# Fitting a two-helix minibinder to an FMN-binding protein

The target is a pyridoxamine 5'-phosphate oxidase-related FMN-binding protein from Herpetosiphonaceae: MQQQTEQLSDGQRLNAAQIWAFLAKAAVGRLATHDHAHNQSNLTPLFFVCEAPHIYFATQPGHKLNLLRRYPQGVGLQADAFDPESSTSVFVWGRYRDVPLGAEYAHATRLLAFKYGTGFWQQILDQATKALKAGPRAVITTISQATTGCIQIERIGGRRWEHGL

The starting design is a 64-residue minibinder: MKKKKKKKKELLDIYSTIQKAVKQEIEELRENDDDDDDDDNDNEIEVLEWFLDQLEIQKKKLQQ

Predicted complex (target, then binder):
Amino acid sequence: MQQQTEQLSDGQRLNAAQIWAFLAKAAVGRLATHDHAHNQSNLTPLFFVCEAPHIYFATQPGHKLNLLRRYPQGVGLQADAFDPESSTSVFVWGRYRDVPLGAEYAHATRLLAFKYGTGFWQQILDQATKALKAGPRAVITTISQATTGCIQIERIGGRRWEHGL
Amino acid sequence: MKKKKKKKKELLDIYSTIQKAVKQEIEELRENDDDDDDDDNDNEIEVLEWFLDQLEIQKKKLQQ
């Protein structure tokens, strides 16, 4: 007789295995960064793959990457799911680092391509097409920079709420 | 209809140009592969070759 009121508290804490399973299925997350110089929080969408203790993601040159490189500590990733029956929220804290060309880069690229399939490659191909105007070196750079980021995971947390929607 | 067919042909030409650029880079990386076994050229070549494989798949889809 108490079913409907229990979902409004702190929710159920997820264990590590549940968090990893959730992150493996999550299609998109939100990258959390702090611009310490301007005392501002930033949240941006992120396509990613989680292979503990790493989160790999593709990014392009721009403000997001500049902030990650300038303020690599205290980087976060949040992902959630909402169903009529329940909500899940997972948060990861870590440190950003570039993934230079090499074995790790090849591995991360394979993971991202497997998770996102044609959409991953179409994005890269669209950008490479635009870069062609600047010559073949720009095309190579575009392909090489598409899978260059990693969040080194330092802390995880997650919760699940039951609700009767 | 003519516009859609012309755009598909233009896209196929662009993809072929990208393939040529990527193949040339792979050749240059193989020519510059030094004696140092720690060199990451082999790993970069692997990624570029995988990109070529995926690009070929996309070209075949456009032709069907």
């Amino acid at each position: 007789m108490q079913q409907q009121t229990e979902q409004l508290s702190d929710g159920q804490r997820l264990n590590a295995a549940q968090i990893w399973a959730f992150l493996a299925k999550a299609a998109v997350g939100r990258l959390a960064t702090h611009d310490h110089a301007h005392n501002q929080s930033n949240l941006t969408p992120l396509f990613f793959v989680c292979e503990a203790p790493h989160i790999y993601f593709a990014t392009q040159p721009g403000h997001k990457l500049n902030l990650l490189r300038r303020y690599p500590q205290g980087v976060g990733l949040q992902a959630d799911a909402f169903d009529p029956e329940s909500s899940t929220s997972v948060f990861v804290w870590g440190r950003y680092r570039d993934v230079p060309l090499g074995a790790e880069y090849a591995h991360a690229t394979r993971l991202l391509a497997f998770k996102y399939g044609t959409g991953f490659w179409q994005q890269i191909l669209d950008q490479a097409t635009k870069a062609l105007k600047a010559g073949p070196r720009a095309v190579i750079t575009t392909i090489s920079q598409a899978t260059t980021g990693c969040i080194q995971i330092e802390r995880i947390g997650g919760r699940r709420w039951e609700h009767g929607l | 209809m003519k516009k859609k067919k012309k755009k598909k042909k233009e896209l196929l030409d662009i993809y072929s140009t990208i393939q040529k650029a990527v193949k040339q880079e792979i050749e240059e990386l193989r020519e510059n592969d030094d004696d140092d076994d720690d060199d990451d050229n082999d790993n970069e070549i692997e990624v570029l070759e995988w990109f070529l494989d995926q690009l070929e798949i996309q070209k075949k889809k456009l032709q069907q």

The site is a mostly helical surface running from target Leu101 to Gln145. It combines hydrophobic side chains, including Trp121, Leu125, Val139, Ile140 and Ile143, with charged and polar ones such as Arg110, Arg137, Ser144 and Gln145. The binder lays its first helix along target residues 125 to 140, while its second covers much of the stretch from 101 to 125 and reaches Ile143. Throughout, residues numbered above 100 belong to the target, and the rest to the binder.

Nothing here is measured: the structures are predicted, and every effect on binding is a computed judgment of the modelled interface. Each mutant is made from, and compared with, the best design so far, called the reference.

## The hydrophobic contacts of both helices

The first mutant carries Ile18→Tyr, and the calculation strongly disfavors it. In the starting design, Ile18 rests against target Ala128 and Val139. With tyrosine there, the binder has no reliable predicted placement, so there are no new contacts to inspect. A plausible reading is that a long ring tipped with a hydroxyl does not fit where a compact aliphatic side chain sits.

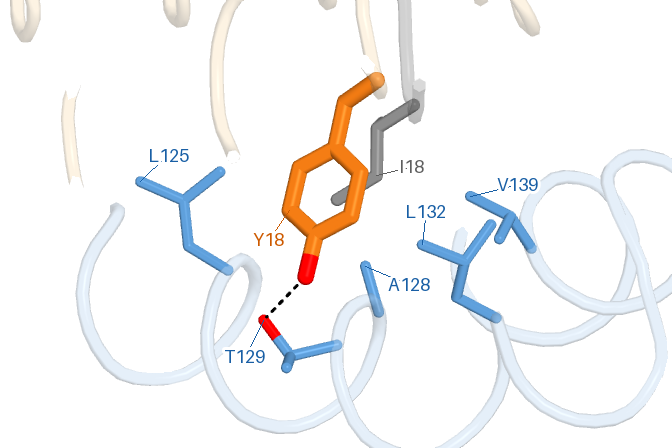
Ile18→Tyr near target Ala128, Thr129 and Val139, with the old side chain in gray, the new one in orange and target residues in blue. Each close-up shows one of several predicted models, with close polar atoms joined by dashes; only those that persist from model to model count as bonds in the text.

Val47→Ile, on helix 2, is strongly favored by the calculation. Valine touches target Tyr105 and Ala106; isoleucine keeps both and reaches Ser144 as well. Nearby, binder Glu44 trades its contact with Leu101 for a hydrogen bond to Gln145, and Asn43 picks up Ala106, although Trp50 lets go of Thr109. The added methylene may fill a small gap and help this end of the helix settle. This mutant becomes the reference.

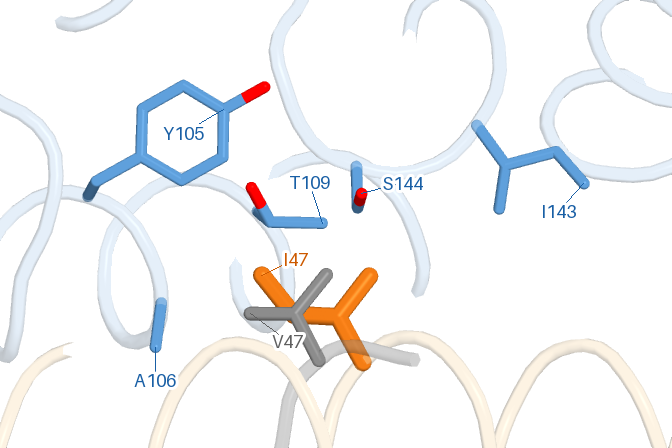
Val47→Ile among target Tyr105, Ala106, Thr109 and Ser144.

A turn further along, Phe51→Trp is heavily disfavored. Phe51 lies in a hydrophobic cluster formed by target Trp121, Ile124, Leu125 and Ile143, and the tryptophan mutant cannot be positioned with confidence. The cluster probably has room for a plain phenyl ring and little more.

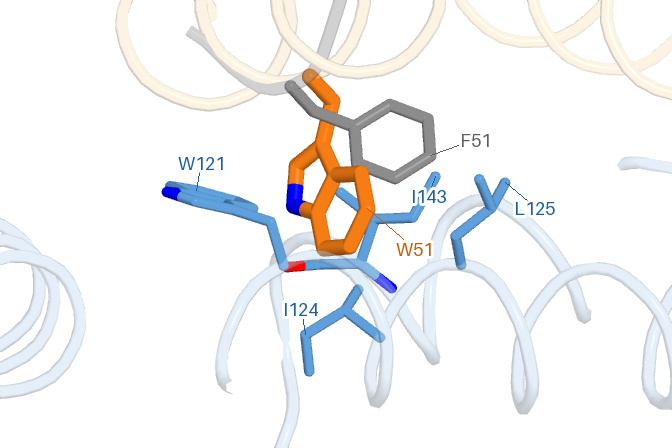
Phe51→Trp laid onto the earlier design's pose, with target Trp121, Ile124, Leu125 and Ile143.

## The acidic side chains and their neighbors

Glu46→Asp and Leu48→Ile come together, and the calculation disfavors the pair by a wide margin. In the reference, Glu46 forms a salt bridge with target Arg110, while Leu48 lies against Ile143 and Ser144. The mutant yields no dependable model of the complex. One edit shortens an acid and the other moves a branch closer to the backbone, and their effects cannot be separated here.

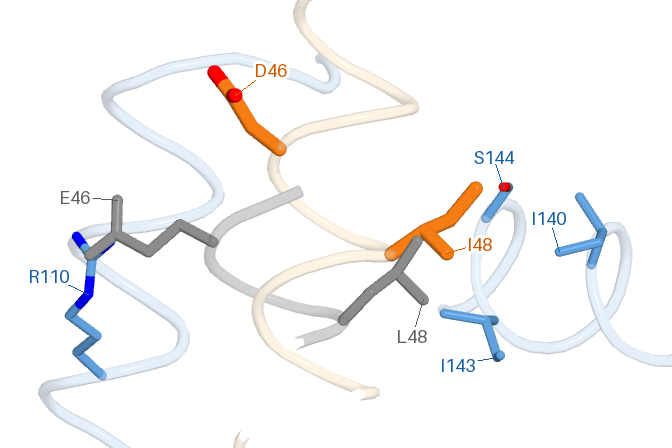
Glu46→Asp and Leu48→Ile, with target Arg110, Ile140, Ile143 and Ser144.

Glu44→Asp, on its own, is also strongly disfavored. Glu44 leans on target Ser144 and hydrogen bonds to both Ser144 and Gln145, whereas the aspartate mutant finds no convincing placement. Since the charge is unchanged, reach is a likely explanation: a carboxylate on a shorter stalk may fall short of those partners.

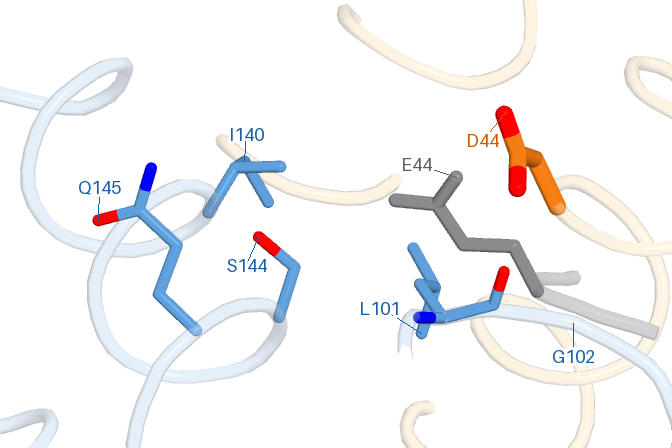
Glu44→Asp beside target Leu101, Ser144 and Gln145.

The calculation comes down hard against Glu25→Gln on helix 1. Glutamine still touches target Ile140, as glutamate does, but the salt bridge to Arg137 is gone. Helix 2 also shifts its contacts: Trp50 regains Thr109, while Asn43 loses Ala106, Leu48 loses Ser144 and Glu44 loses its hydrogen bond to Gln145. The two side chains are nearly the same shape, which suggests that the negative charge is what matters at position 25.

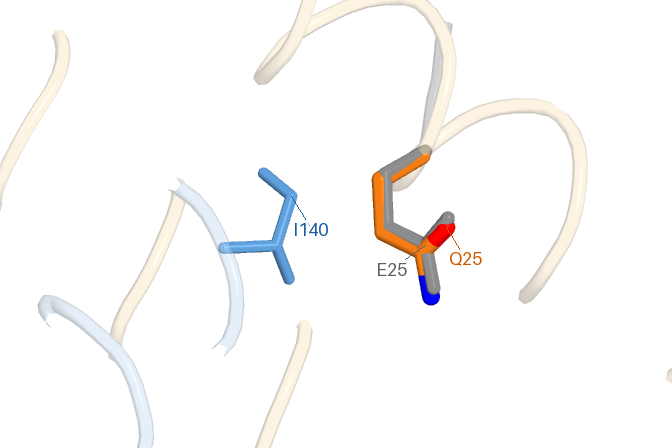
Glu25→Gln next to target Ile140, with the old binder laid onto the new pose.

## Around target Ile140 and Ile143

Phe51→Tyr is disfavored by the calculation, and by a lot. Phenylalanine's contacts with target Trp121, Ile124, Leu125 and Ile143 give way to a complex too uncertain to interpret. Tyrosine adds only a hydroxyl, but burying a polar group among hydrophobic side chains is costly. Like tryptophan, it is both larger and more polar than this spot appears to accept.

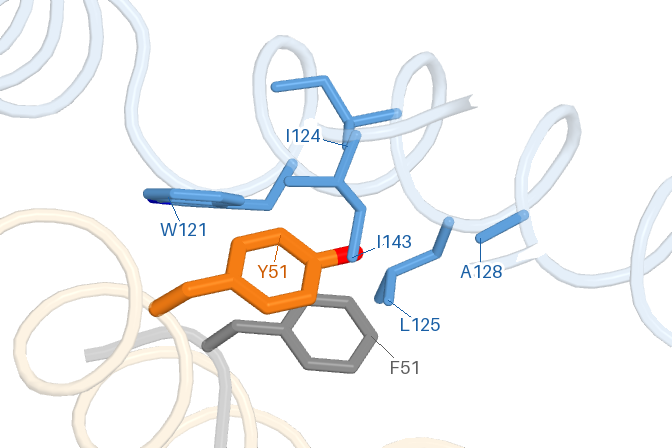
Phe51→Tyr among target Trp121, Ile124, Leu125, Ala128 and Ile143.

A mutant combining Ala21→Arg with Glu44→Lys is strongly disfavored. In the reference, Ala21 touches target Pro136 and Glu44 bonds to Ser144 and Gln145; after the edits, no trustworthy arrangement emerges. Lysine cannot accept hydrogen bonds as glutamate does, and arginine brings a long, positive side chain close to target Arg137. Either edit, or both, could be responsible.

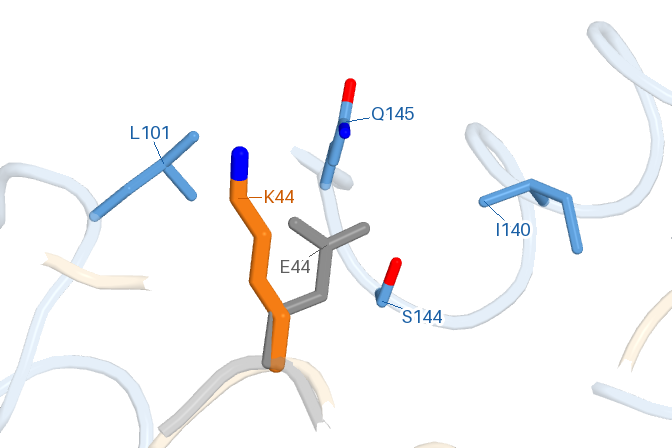
Glu44→Lys laid onto the earlier design's pose, near target Leu101, Ile140, Ser144 and Gln145.

Ala21→Val is favored by the calculation. Alanine reaches only target Pro136, while valine extends to Val139 and Ile140 too, and the neighboring binder Val22 gives up its own contact with Ile140. A small branched side chain seems well suited to this nonpolar patch, covering more of it without adding much length. The edit is kept, so the reference now has Val21 and Ile47.

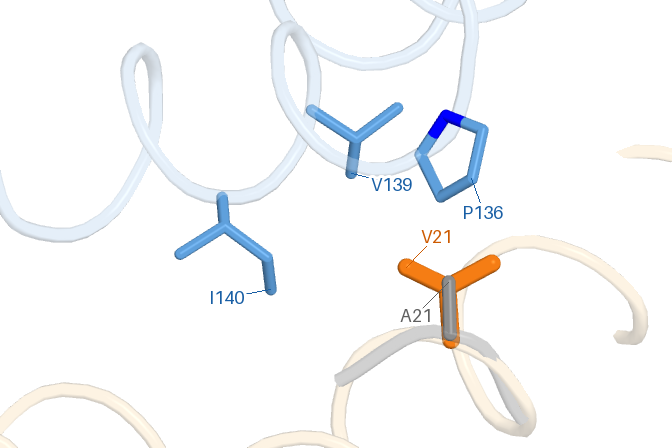
Ala21→Val against target Pro136, Val139 and Ile140.

Pairing Ile14→Phe with Glu44→Met gives a mutant that the calculation strongly disfavors. Ile14 ordinarily rests on target Thr129, and Glu44 bonds to Ser144 and Gln145, but the mutant's position on the target is unresolved. Methionine has roughly glutamate's length without its carboxylate, which fits the idea that position 44 needs a polar tip. The bulkier ring at position 14 may also contribute.

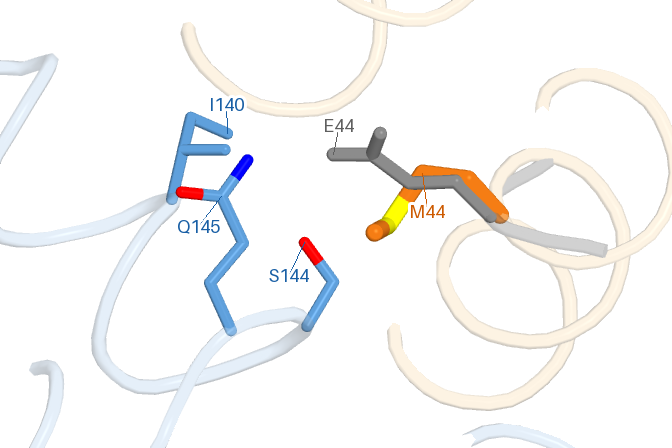
Glu44→Met laid onto the earlier design's pose, with target Ile140, Ser144 and Gln145.

## The beginning of helix 2

Asp40→Thr with Glu46→Tyr is sharply disfavored. Asp40 only grazes target Gly102 and Ala103, and threonine has no consistent partner. Tyr46 replaces the salt bridge to Arg110 with a hydrogen bond and lies against both Arg110 and Ala106. Elsewhere, Glu44 loses its bond to Gln145, Ile47 loses Thr109, and Ile18 takes over from Thr17 in touching Leu132. New contacts at an edited position can thus come with losses further off, though it is unclear which edit causes them.

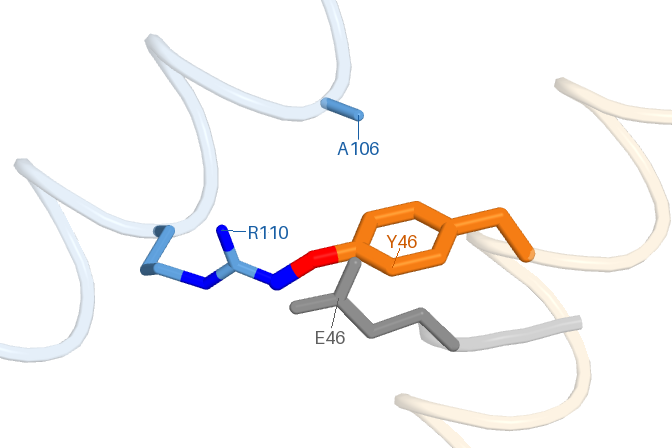
Glu46→Tyr beside target Ala106 and Arg110.

The calculation likewise strongly disfavors Glu44→Lys together with Glu46→Asp. Asp46 preserves the salt bridge to target Arg110, but Lys44 abandons Ser144 and Gln145 and touches Leu101 instead. Ile47 loses Thr109 and Ser144, Asn43 loses Ala106, and Trp50 gains Thr109. The lost hydrogen bonds make position 44 the likelier source of the penalty, although neither edit is tested alone.

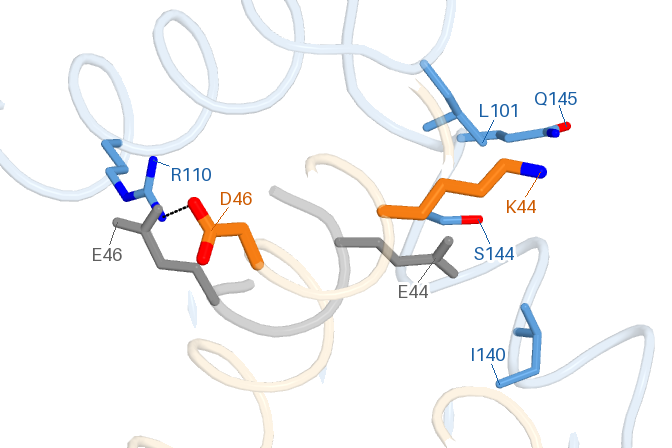
Glu44→Lys and Glu46→Asp, with target Leu101, Arg110, Ser144 and Gln145.

## The target helix from Thr118 to Leu132

Lys4→Leu and Gln54→His, made together, are favored by the calculation. Position 4 stays clear of the target with either side chain. At position 54, glutamine touches only target Trp121, while histidine lies against Thr118, Trp121, Gln122 and Leu125 and hydrogen bonds to Gln122, including its backbone. A flat ring with polar atoms suits such a mixed surface. The contacts point to His54, but a contribution from Leu4 cannot be excluded, and both edits enter the reference.

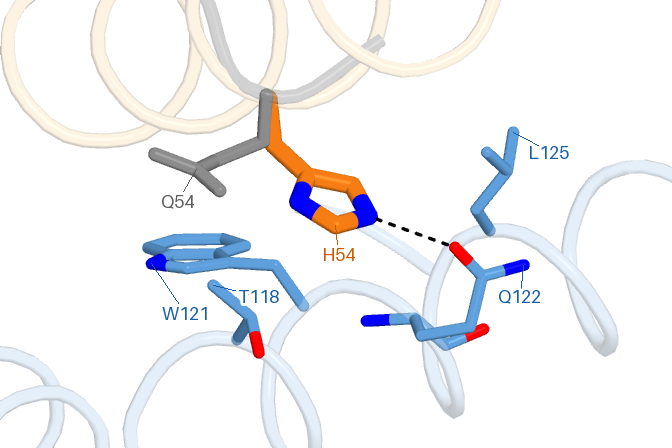
Gln54→His among target Thr118, Trp121, Gln122 and Leu125.

Next door, Leu55→Ile is strongly disfavored. Both side chains touch target Leu125, and binder Gln58 gains a contact with Gln122, so the local contacts do not explain the result. The losses appear further up the helix, where Glu44 and Ile47 stop packing against Ser144 and Glu44 drops its bond to Gln145. Isoleucine's branch near the backbone may nudge the helix out of position.

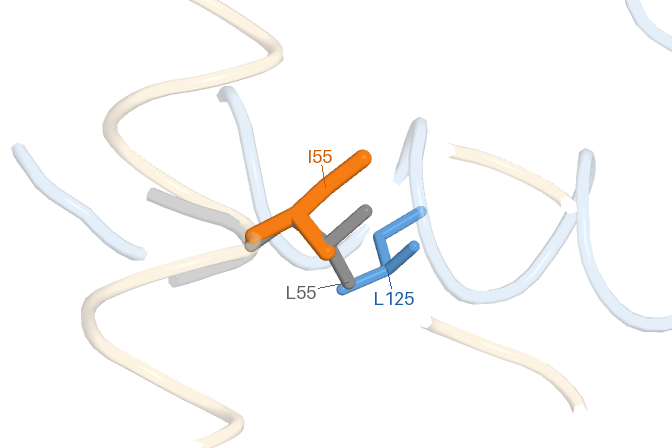
Leu55→Ile next to target Leu125.

With His54→Tyr, the calculation sees essentially no difference. Tyrosine covers the same target residues, Thr118, Trp121, Gln122 and Leu125, and still hydrogen bonds to Gln122, though no longer to its backbone. Either polar ring seems to serve here, and that backbone bond looks dispensable. The reference keeps histidine.

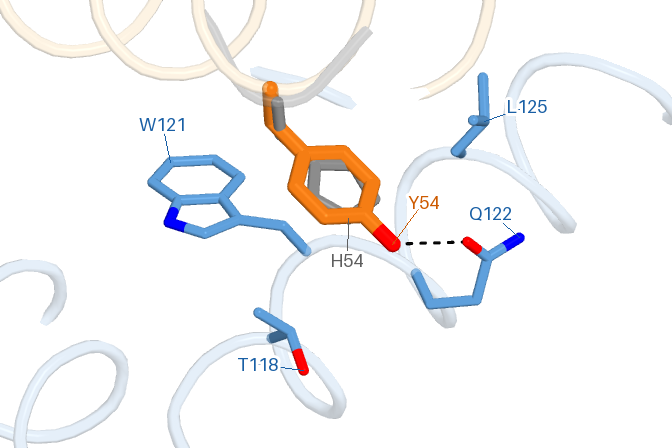
His54→Tyr with target Thr118, Trp121, Gln122 and Leu125.

Ile18→Tyr returns, this time in the current reference, and is heavily disfavored by the calculation. Ile18 now sits against target Ala128 and Thr129, and tyrosine once more leaves the binder without a well-defined placement. The same result in two backgrounds supports the inference that the ring is a poor match for this space.

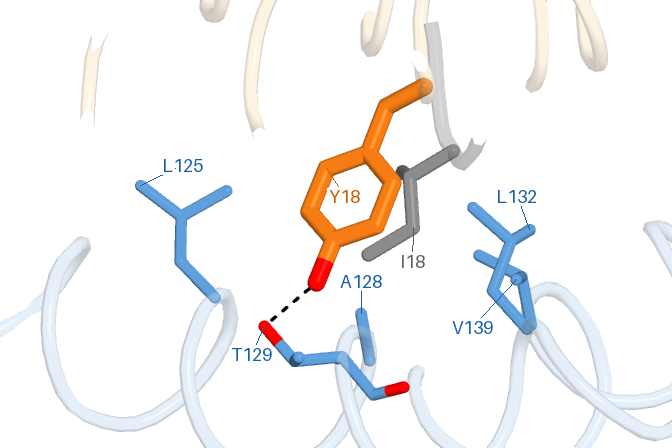
Ile18→Tyr near target Leu125, Ala128, Thr129, Leu132 and Val139.

Leu55→Ala is neither favored nor disfavored. Alanine only brushes target Leu125, where leucine packs against it, and Gln58 again picks up Gln122. Leucine's contact therefore seems to add little. Since alanine is tolerated and isoleucine is not, shape near the backbone may matter more than size: leucine and alanine both sit comfortably in helices and lack isoleucine's early branch. Leu55 stays.

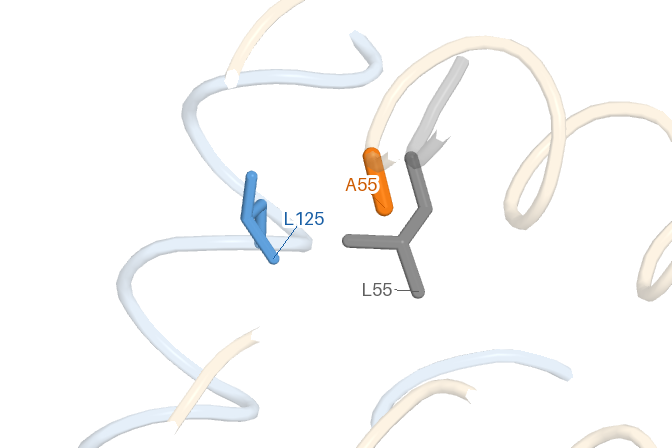
Leu55→Ala beside target Leu125.

## Helix 2 opposite Ala106 and Arg110

The combination of Ile47→Val and Trp50→Met comes out about level with the reference. Valine here keeps isoleucine's contacts with target Tyr105, Ala106, Thr109 and Ser144. Methionine retains Trp121 but gives up tryptophan's contacts with Arg110 and Ala113, and Asn43 gains Ala103. Given the earlier large gain from Val47→Ile, isoleucine's advantage may depend on its surroundings, or the two edits may offset each other. Neither is carried forward.

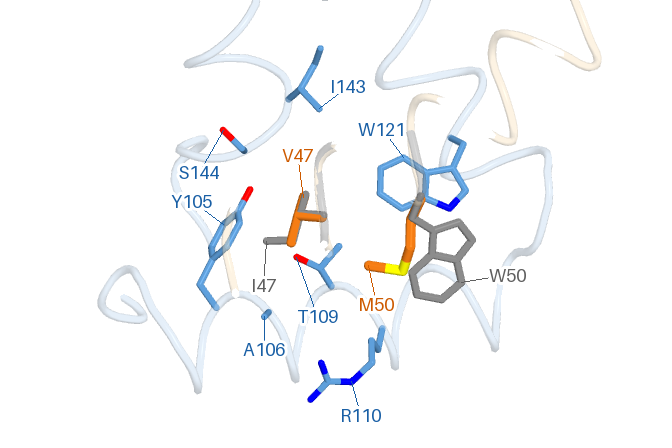
Ile47→Val and Trp50→Met, with target Tyr105, Ala106, Thr109, Arg110, Trp121 and Ser144.

Glu46→Leu leaves the calculation's verdict about unchanged. The salt bridge to target Arg110 disappears, leucine makes no lasting contact in its place, and Asn43 gains Ala103. This bridge appears dispensable, in contrast to the one from Glu25 to Arg137. Its loss is therefore an unlikely explanation for the earlier double mutants involving position 46. The reference is unchanged.

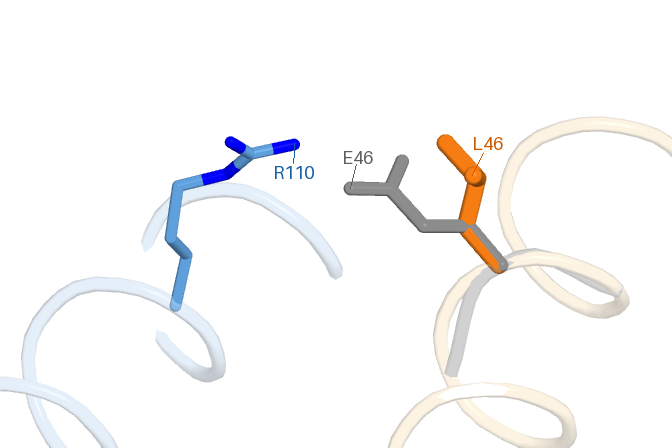
Glu46→Leu near target Arg110.

## The complex as a whole

The best design overall carries Lys4→Leu, Ala21→Val, Val47→Ile and Gln54→His: MKKLKKKKKELLDIYSTIQKVVKQEIEELRENDDDDDDDDNDNEIEILEWFLDHLEIQKKKLQQ

The calculation strongly favors it over the starting design and predicts its interface with confidence.

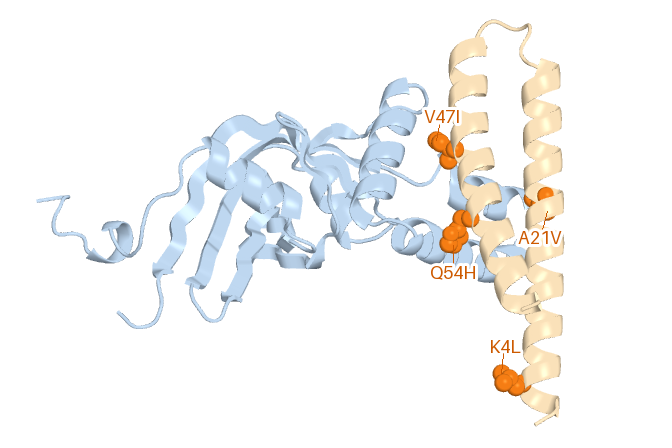
The whole final complex, with the target in pale blue, the binder in pale orange and the side chains that differ from the start as orange spheres.

## What this target wants from a binder

The predictions favor a closely fitted hydrophobic core. Binder position 51 does best with phenylalanine among target Trp121, Ile124, Leu125 and Ile143, and position 18 prefers isoleucine to tyrosine against Ala128. Modest additions of nonpolar bulk are favored at position 21, where valine covers Pro136, Val139 and Ile140, and at position 47, where isoleucine spans Tyr105, Ala106 and Ser144, although valine there can match it alongside Met50.

Around that core, the predictions favor glutamate at position 25, pairing with target Arg137, and at position 44, reaching Ser144 and Gln145. Position 54 accepts a polar ring, histidine or tyrosine, that can lie by Trp121 and hydrogen bond to Gln122. There is more freedom at position 46, which can lose its salt bridge, at position 55, which can shrink to alanine, and possibly at position 50.

The edits the predictions warn against are tyrosine at 18, tyrosine or tryptophan at 51, isoleucine at 55, removing the charge at 25, and shortening the glutamate at 44. Every mutant that replaces Glu44 is strongly disfavored, so its hydrogen bonds to the target are worth watching even when an edit lies several turns away.